The target, an NlpC/P60 domain-containing protein from Micrococcaceae (possibly one domain of it): MLAAAYGQLGMTQDCTVLVERALGAAGKPVGDLGPRQFLNHGTVVGDPQPGDMVVQSGHVGIYAGNGQVISSGMNGANQTVVHPLSWLTATGGVTFVRA
The starting binder, an antibody Fv with a heavy chain (HC) and a light chain (LC): VH: EVQLQESGAELVRPGTSVKMSCKAAGYTFTSYLIGWVKQRPGHGLEWIGDIVPEVGVTNYNEKFKGKATLTADTSSSTAYMQLSSLTSEDSALYYCARLRVLGNVYFDYWGQGTLVTVSA VL: DIVMTQSPASLSASVGETVTITCRASENIDIFLTWYQQKQGKSPQLLVYNADELEEGVPSRFSGSGSGTQFSLKINSLQPEDFGSYYCQHMYNYPRTFGTGTKLEIK

Co-folded model of the target and the binder:
């Protein structure tokens, strides 16, 4: 999960494509999913670890540790970047899912 | 202040390998990527690849796969590039550059370059 | 690979003139274009990222514009310290190719 997310930094793609590719690299291939559907592709956890999915109703990313997330779509375009978790929690609750 | 200090010039023979270094200072090394760029007169700038120092993940330009190997040592804040099976086409100035990935993606600071001369 | 083509390849201009350098991408790269300046014997230095965002410390006489496949760097009121080479680079995908370069010579 985490290594695959780092390998996509700077790629232009939808937020779901980033996480779908990361799941595929982890041996858990999925189809074309909406953000909330990632809740069904792992175990919900309270304390996130690097590589866990960060799920919202309209967004999904990968937790990178130290309050950082790897996501596409957070820079006004679909570029994959590192950003603070607070960018997501400022808009609503997040759910952490360990694949 | 951000600094990328590259290793000194190399004069080497064809068929050998060379390993150059890029020592970072003035920032959190694991929060940025390191990219490597080749410059030859008449050929402009060529992107070789990037490394993610935190986890060692690399992305290579296909042209340089098998030629270049990128590594990083987070304990010394140093990135490395090894060039193998050197030919005259590898004679160039090689830059390391810091790749920002926080919010936006671009090279913001460059080392001074390592000159490699491959001579029989 | 996305091919980045700059024009002109070289340019001579006088101090105080306004010049424009162009960069064309063979494919849509959205806004993900950077501009660098390289003075003789020096490392490249970042001028503009995301097509039109000026890096901190870069004089306001520099400006970038464009999106998609066509981009420009404009230098108003050219100064003697502006001579050197200029390169664009896309950050849209891999490989992160550079433009062919433009050499700016001051008369």
């Amino acid at each position: 999960m985490l290594a695959a997310a780092y390998g996509q930094l700077g790629m232009t793609q939808d937020c779901t494509v980033l996480v779908e590719r990361a799941l595929g690299a982890a041996g858990k291939p999925v189809g074309d999913l909406g953000p909330r559907q990632f809740l069904n592709h792992g175990t919900v956890v309270g304390d996130p670890q690097p590589g866990d999915m960060v799920v919202q109703s309209g967004h999904v990313g990968i937790y990178a540790g130290n309050g950082q997330v790897i996501s596409s779509g957070m820079n006004g375009a679909n570029q994959t970047v590192v950003h603070p978790l607070s960018w997501l929690t400022a808009t609503g609750g997040v759910t952490f899912v360990r694949a | 202040e951000v600094q990328l200090q590259e290793s000194g010039a190399e004069l080497v023979r064809p068929g050998t390998s060379v390993k150059m270094s890029c020592k970072a200072a003035g920032y959190t090394f694991t929060s940025y990527l390191i990219g490597w760029v080749k410059q030859r007169p008449g050929h402009g700038l060529e992107w070789i690849g990037d490394i993610v120092p935190e986890v060692g993940v690399t992305n290579y330009n296909e042209k340089f796969k098998g030629k270049a190997t990128l590594t990083a040592d987070t304990s010394s804040s140093t990135a490395y590039m090894q060039l193998s099976s050197l030919t005259s086409e590898d004679s160039a100035l090689y830059y390391c550059a810091r790749l920002r990935v926080l919010g936006n993606v671009y090279f913001d600071y460059w080392g001074q370059g390592t000159l490699v001369t491959v001579s029989a | 690979d996305i091919v980045m083509t700059q024009s002109p390849a070289s340019l001579s201009a006088s101090v105080g003139e306004t010049v424009t350098i162009t960069c064309r991408a063979s494919e849509n790269i959205d806004i993900f274009l950077t501009w660098y300046q390289q003075k003789q014997g020096k490392s490249p230095q970042l001028l503009v990222y995301n097509a039109d965002e000026l890096e901190e410390g870069v004089p306001s006489r520099f400006s970038g514009s464009g999106s998609g496949t066509q981009f420009s760097l404009k230098i108003n009121s050219l100064q003697p310290e502006d001579f050197g080479s200029y390169y664009c680079q896309h950050m849209y995908n891999y490989p992160r190719t550079f433009g062919t370069g433009t050499k700016l010579e001051i008369k």

Residues are numbered sequentially along each chain, not by an antibody scheme. NlpC/P60 domains are best known from enzymes that cut bacterial cell-wall peptides. The structures here are modelled, and every outcome is a computed prediction based on the modelled interface, not a measurement.

The site on the target has three parts. One is a helical patch with Leu2, Ala3, Tyr6 and Gly7. Next comes a loop, Leu9 to Thr12. The third is a strand region around Gln79 to His83, with Asn75 and Ala77 in a loop nearby. In the starting model, the second heavy-chain loop (CDR-H2) covers the helix with HC Val52, Val55 and Val57, while the side chain of HC Asn59 hydrogen-bonds to the backbone of Gly7. CDR-H3 lies along the target's Val82. The light chain reaches the Leu9 to Thr12 loop and Gln79, mostly through CDR-L3.

Start in CDR-H1, with the substitution HC L33V. In the baseline, which is the starting design, HC Leu33 only grazes the target's Leu9. What happens when this side chain is trimmed but stays greasy?

Prediction: affinity rises, and the mutant becomes the new baseline. HC Val33 still only grazes Leu9, while HC Glu54 now also rests against the target's Tyr6. The smaller side chain may let the neighbouring loops settle better, but the contacts don't settle the matter.

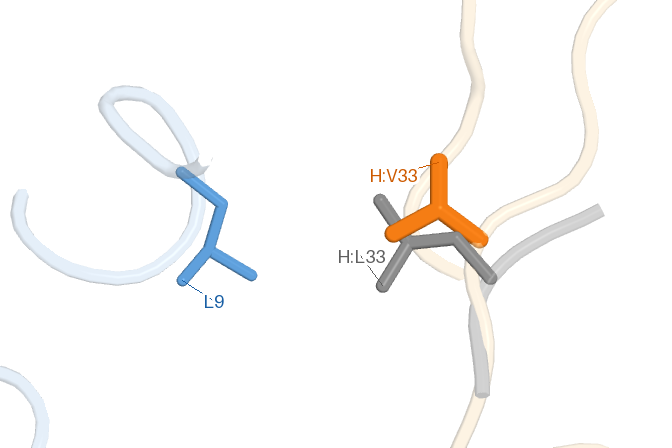
HC L33V beside the target's Leu9, with the old side chain gray, the new one orange and the target blue. These views use one predicted model apiece and draw its polar contacts as dashes; the text follows the consensus of the predictions, so the two can differ.

Now move to CDR-H2, where HC Val57 sits against the target's Ala3 on the helix. The substitution is V57F, a much larger, aromatic side chain. Does more greasy surface help here?

Prediction: a large fall in affinity, so the baseline stays as it was. The model offers no trustworthy placement for HC Phe57, so no new contacts can be read. Size is the likely problem, since both residues are hydrophobic.

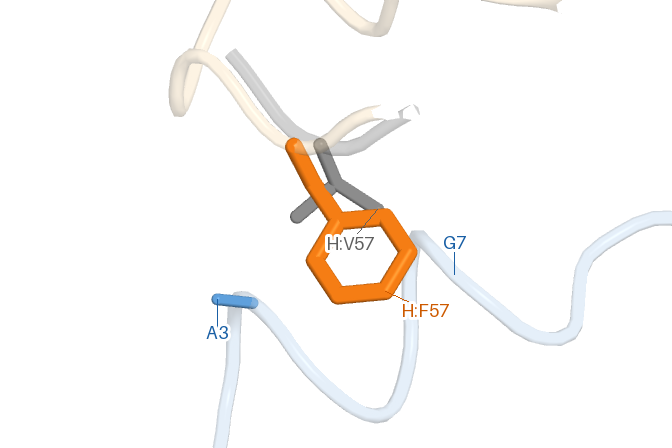
HC V57F, drawn with the target's Ala3 and Gly7.

In CDR-H3, HC Val105 nestles against the target's Gly10 and Gln79. The substitution V105S keeps the side chain small but makes it polar. Can a hydroxyl do the work of a greasy group?

Prediction: affinity drops by a wide margin, and HC Val105 stays. The mutant's interface is not modelled with confidence, so HC Ser105 has no contacts worth reading. The spot probably wants a hydrophobic surface, which serine largely gives up.

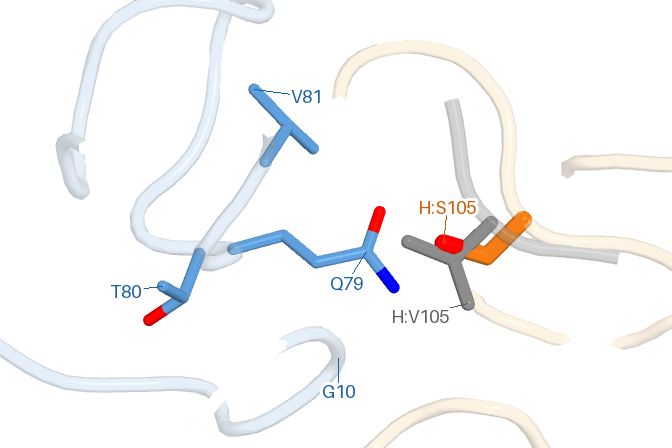
HC V105S, the mutant laid onto the earlier design's pose, with the target's Gly10, Gln79, Thr80 and Val81.

Turn to the light chain. In CDR-L3, the side chain of LC Arg96 hydrogen-bonds to the backbone of the target's Leu9. Under R96Y, a neutral aromatic ring replaces a long, positively charged side chain. Is that a fair trade?

Prediction: far lower affinity, and the baseline is unchanged. LC Tyr96 is not placed reliably. Tyrosine can still form hydrogen bonds, but it lacks arginine's charge and reach, which may be what this position uses.

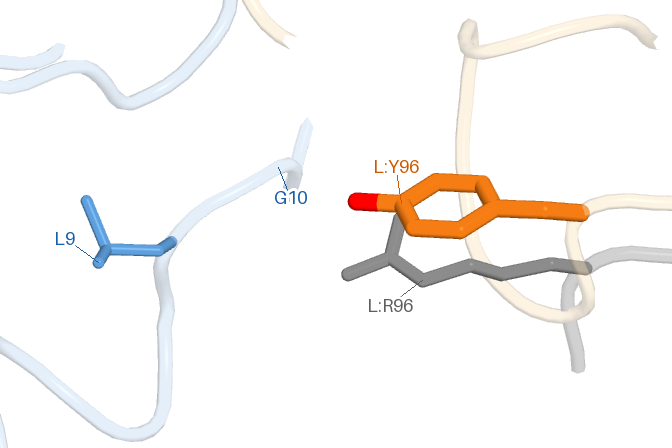
LC R96Y near the target's Leu9 and Gly10.

LC Met91, also in CDR-L3, hydrogen-bonds to the target's Gln79 through its own backbone, not its side chain. The substitution is M91Y. If the backbone makes the contact, does the side chain matter?

Prediction: it does, and predicted affinity falls steeply; LC Met91 remains. No dependable pose emerges for LC Tyr91, so the fate of the backbone bond is unknown. One plausible culprit is the polar hydroxyl that tyrosine brings to a place held by a greasy side chain.

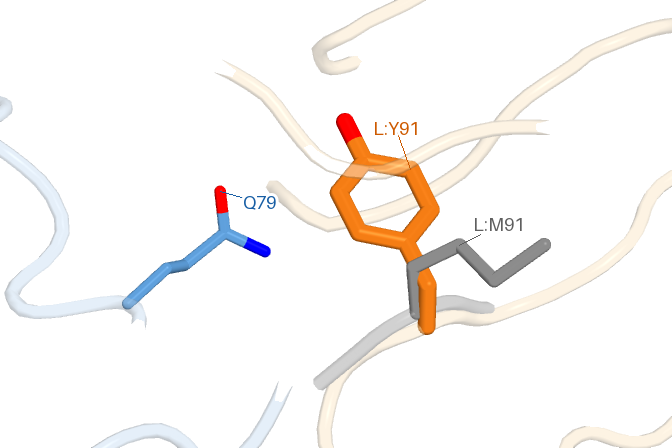
LC M91Y, shown with the target's Gln79.

Two residues along, LC Asn93 rests against the target's Met11. The substitution N93V swaps a polar side chain for a compact hydrophobic one. Would valine be the better partner for methionine?

Prediction: affinity falls, though not drastically, and LC Asn93 is retained. LC Val93 no longer meets Met11 and only brushes Gly10. Valine is shorter than asparagine, so it may simply not extend as far.

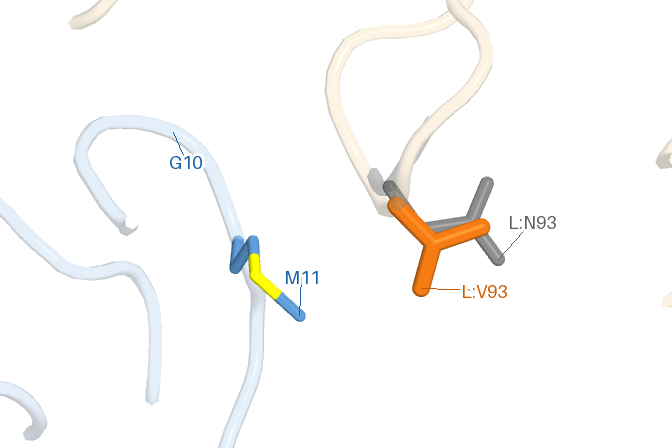
LC N93V beside the target's Gly10 and Met11.

Between those two positions sits LC Tyr92. It presses against the target's Thr12 and also hydrogen-bonds to it through its own backbone. The substitution is Y92W, one aromatic residue for a bulkier one. Does the larger ring gain anything?

Prediction: the mutant loses predicted affinity, and the baseline holds. LC Trp92 keeps both the packing and the backbone hydrogen bonds to Thr12, but LC Asn93 lets go of Met11. The extra bulk may disturb its neighbour.

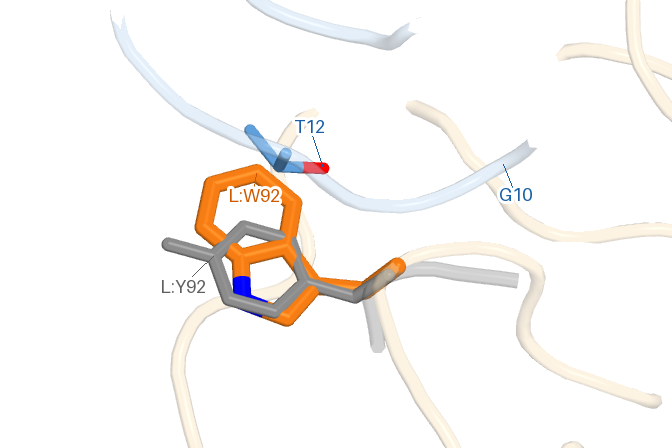
LC Y92W with the target's Gly10 and Thr12.

The next mutant carries two substitutions, HC V105H and LC N93W. In the baseline, HC Val105 packs against the target's Gly10 and Gln79, and LC Asn93 against its Met11. What do two larger, ring-bearing side chains do together?

Prediction: affinity falls heavily, and neither substitution is carried forward. Neither new residue has a position the model can vouch for. Histidine is more polar than valine and tryptophan far bulkier than asparagine, so either could be at fault; this mutant can't separate them.

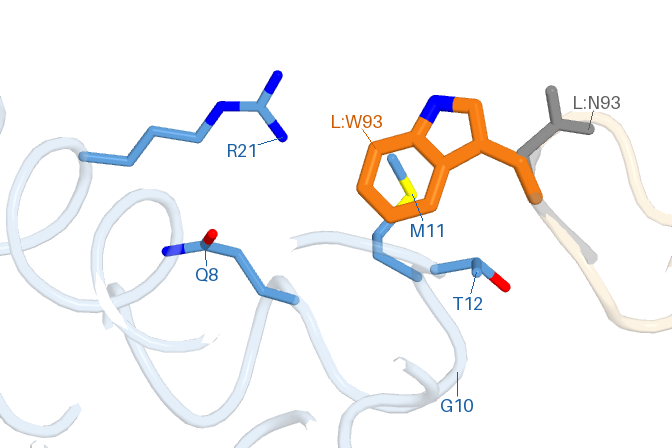
LC N93W, the mutant laid onto the earlier design's pose, with the target's Gln8, Gly10, Met11, Thr12 and Arg21.

Return to LC Tyr92, with its packing and backbone hydrogen bonds at the target's Thr12. This time the substitution is Y92D, a small, negatively charged side chain. Could a charged group pair well with threonine's hydroxyl?

Prediction: lower affinity, so LC Tyr92 stays in place. LC Asp92 does hydrogen-bond to Thr12, but the packing and the earlier backbone bonds are gone. Contacts also vanish elsewhere: HC Glu54 with Tyr6, HC Asn59 with Gly7, and LC Asn93 with Met11. Losing the aromatic surface probably costs more than the new bond returns.

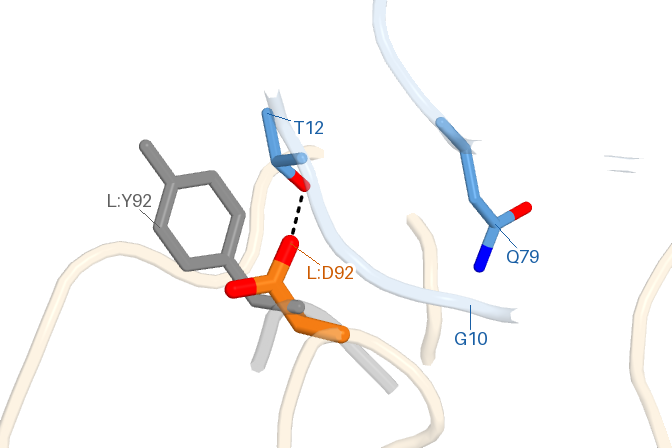
LC Y92D near the target's Gly10, Thr12 and Gln79.

Back in CDR-H3, HC Leu102 lies against the target's Val82. The substitution L102R puts a long, positively charged side chain there. Can arginine find a use for itself on this strand?

Prediction: affinity plunges, and the baseline keeps HC Leu102. The model can't place HC Arg102 convincingly. A charge facing a greasy valine is the likely difficulty.

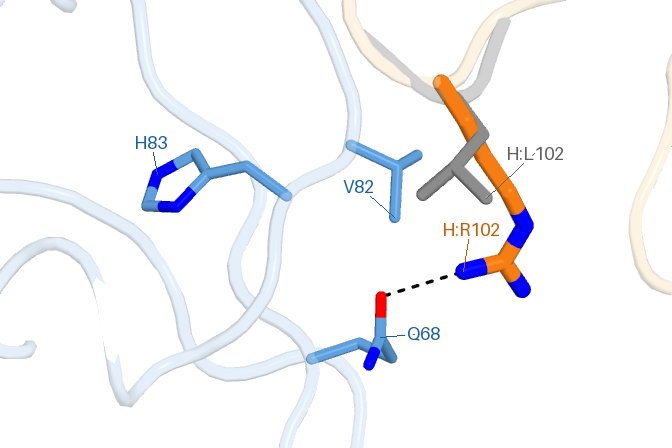
HC L102R, drawn with the target's Gln68, Val82 and His83.

Here two light-chain substitutions arrive together, I31G and M91F. LC Ile31, in CDR-L1, has no steady contact with the target, while LC Met91 hydrogen-bonds to Gln79 through its backbone. What might a bare glycine and a new aromatic ring do?

Prediction: predicted affinity goes up, and both substitutions enter the baseline. LC Gly31 still has no steady contact, and LC Phe91 keeps the backbone bond to Gln79. The contacts don't explain the gain. Phenylalanine is hydrophobic like methionine and lacks tyrosine's hydroxyl, which may suit position 91, but the credit can't be divided between the pair.

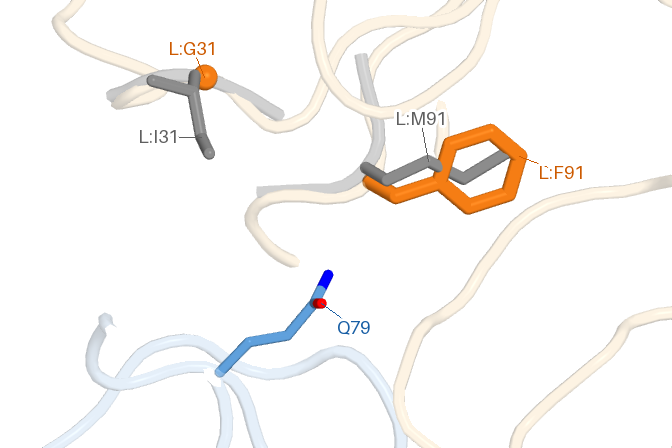
LC M91F and LC I31G, with the target's Gln79.

HC Val101, in CDR-H3, touches the target's Leu9 and Val82 and shares a backbone-to-backbone hydrogen bond with Val82. The substitution V101L adds just a little greasy bulk. Is there room for it?

Prediction: a severe drop in affinity, leaving the baseline untouched. HC Leu101 gets no reliable placement. Because the character of the side chain is unchanged, its size or shape is the natural suspect.

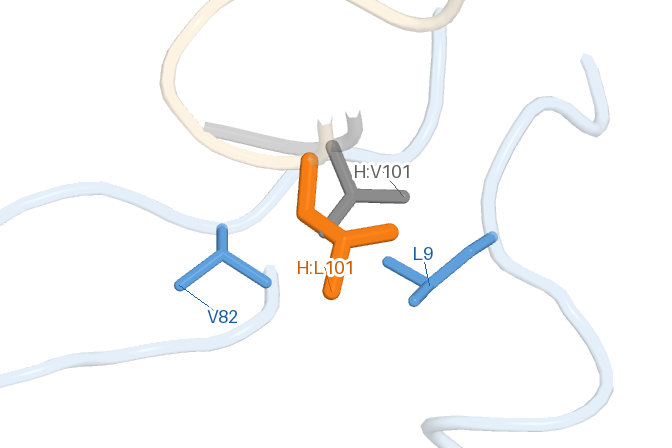
HC V101L beside the target's Leu9 and Val82.

HC Gly103, two positions on, has no side chain to offer; its backbone hydrogen-bonds to the backbone of the target's Val82. The substitution G103D adds a negative charge. Does a new side chain bring a useful new contact?

Prediction: it brings a contact, yet predicted affinity falls, and HC Gly103 stays. HC Asp103 keeps the backbone bond and also leans on the target's Trp87. Placing a charged group against a largely greasy ring may cost more than it earns.

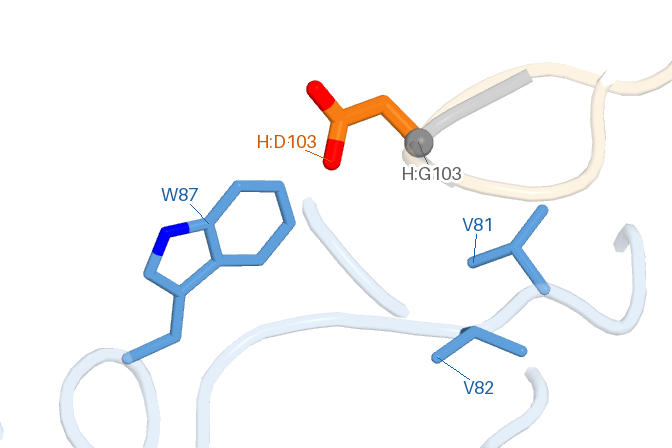
HC G103D with the target's Val81, Val82 and Trp87.

In CDR-L1, LC Phe32 covers the target's Ala77 and Gln79. The substitution F32V keeps the position hydrophobic but removes the ring. How much of the contact depends on that ring?

Prediction: affinity falls by a large amount, and LC Phe32 is kept. LC Val32 still meets Gln79 but loses Ala77, and LC Asn93 separates from Met11. The backbone of HC Gly103 gains a hydrogen bond to Asn75, which evidently doesn't compensate in the prediction. Valine is probably too small to cover the same surface.

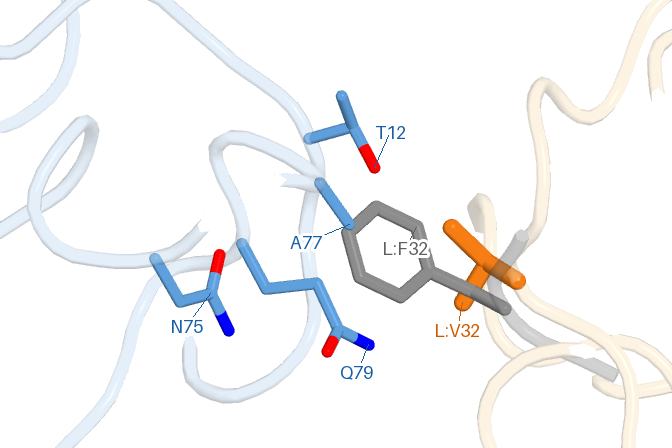
LC F32V near the target's Thr12, Asn75, Ala77 and Gln79.

Another double mutant follows: HC N59L and LC F91R. The side chain of HC Asn59 hydrogen-bonds to the backbone of the target's Gly7, while LC Phe91 bonds to Gln79 through its backbone. One substitution removes a polar group, and the other adds a charge. Where does that lead?

Prediction: far weaker predicted binding, and both substitutions are dropped. Neither HC Leu59 nor LC Arg91 is placed with confidence. Leucine can't make the side-chain hydrogen bond, and arginine puts a charge where a greasy ring sat; either or both may be to blame.

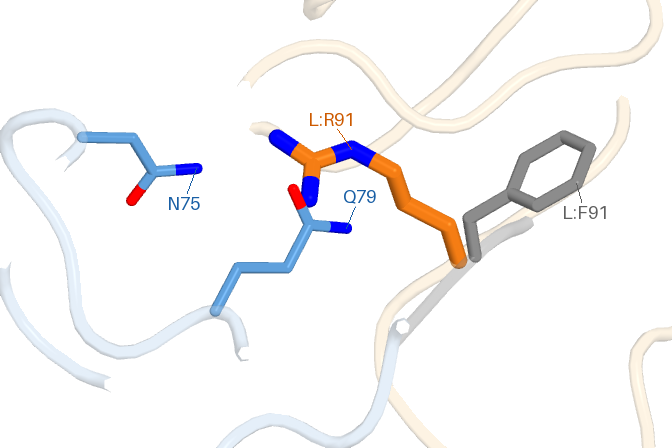
LC F91R, the mutant laid onto the earlier design's pose, with the target's Asn75 and Gln79.

LC Tyr94, in CDR-L3, does two jobs: its side chain hydrogen-bonds to the backbone of the target's Leu9, and it packs against Met11. The substitution Y94F removes only the hydroxyl. Which matters more, the bond or the greasy surface?

Prediction: affinity rises, and LC Phe94 joins the baseline. The hydrogen bond to Leu9 is gone, while the packing on Met11 remains. A fully hydrophobic ring may suit methionine well enough to outweigh the lost bond.

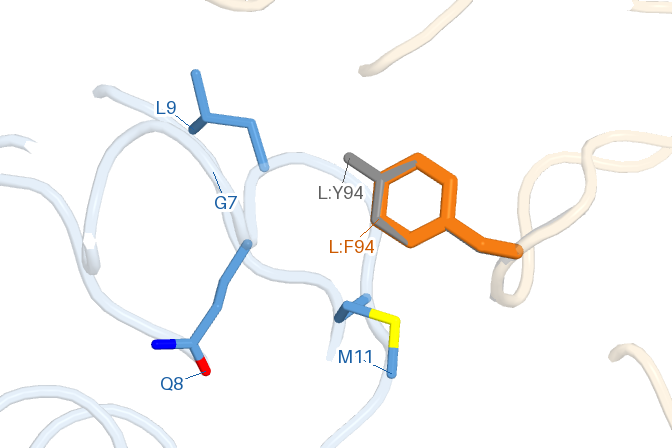
LC Y94F, drawn with the target's Gly7, Gln8, Leu9 and Met11.

Finally for CDR-H2, consider HC Val55, which touches the target's Leu2, Ala3 and Tyr6. The substitution is V55F. With three hydrophobic neighbours, does a larger ring fit in?

Prediction: affinity declines, and the baseline keeps HC Val55. HC Phe55 touches the same three residues, but its surroundings shift: HC Glu54 loses Tyr6, and HC Val57 trades Tyr6 and Gly7 for Ala3. The added bulk may be pushing the loop out of its better arrangement.

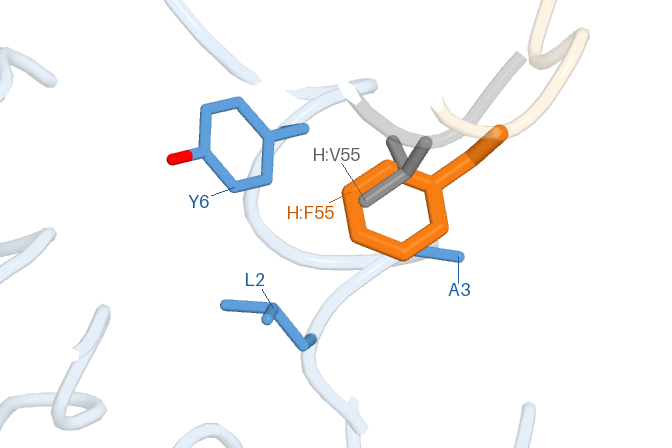
HC V55F beside the target's Leu2, Ala3 and Tyr6.

The overall best design is therefore the starting antibody with HC L33V + LC I31G + LC M91F + LC Y94F. Its predicted affinity is far higher than the starting design's, and its interface is modelled with confidence.

The best design, heavy and light chains: VH: EVQLQESGAELVRPGTSVKMSCKAAGYTFTSYVIGWVKQRPGHGLEWIGDIVPEVGVTNYNEKFKGKATLTADTSSSTAYMQLSSLTSEDSALYYCARLRVLGNVYFDYWGQGTLVTVSA VL: DIVMTQSPASLSASVGETVTITCRASENIDGFLTWYQQKQGKSPQLLVYNADELEEGVPSRFSGSGSGTQFSLKINSLQPEDFGSYYCQHFYNFPRTFGTGTKLEIK

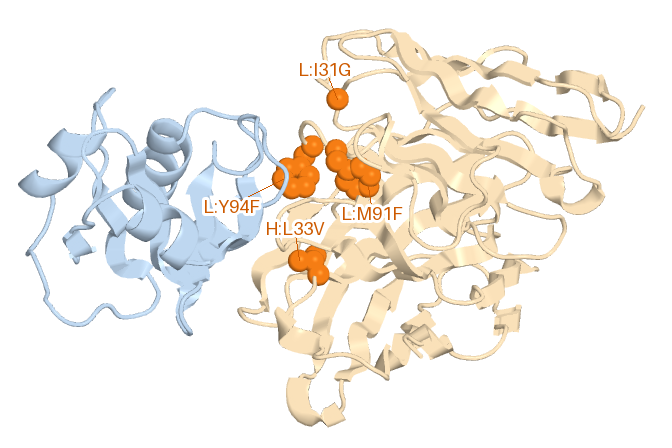
The whole final complex, with the target pale blue, the binder pale orange and the side chains that differ from the start as orange spheres.

What does this target want from a binder? Against the helix, the predictions favor compact hydrophobic side chains: valine at HC 55 and 57, where phenylalanine lowers predicted affinity each time. HC Asn59 supplies a side-chain hydrogen bond to Gly7 and looks worth keeping, though its only replacement was tested alongside another substitution.

Along the strand, CDR-H3 is exacting. The predictions favor valine at HC 101, where even leucine fails, leucine rather than a charged residue at HC 102, and glycine rather than aspartate at HC 103. At HC 105 they favor valine over serine; histidine also fared badly, but in a double mutant.

On the light chain, the predictions favor a full aromatic ring at LC 32 and tyrosine at LC 92, where both a bulkier ring and a small acid do worse. Asparagine is preferred to valine at LC 93, phenylalanine to tyrosine at LC 94, and arginine to tyrosine at LC 96. Phenylalanine at LC 91 belongs to a successful pair, so its own share is uncertain, but tyrosine there does badly.

Above all, avoid charge or extra polarity where the binder meets greasy surface, and avoid added bulk in the tight places. Nor does a new contact guarantee a gain: HC Asp103 and LC Asp92 each make one, and predicted affinity still falls.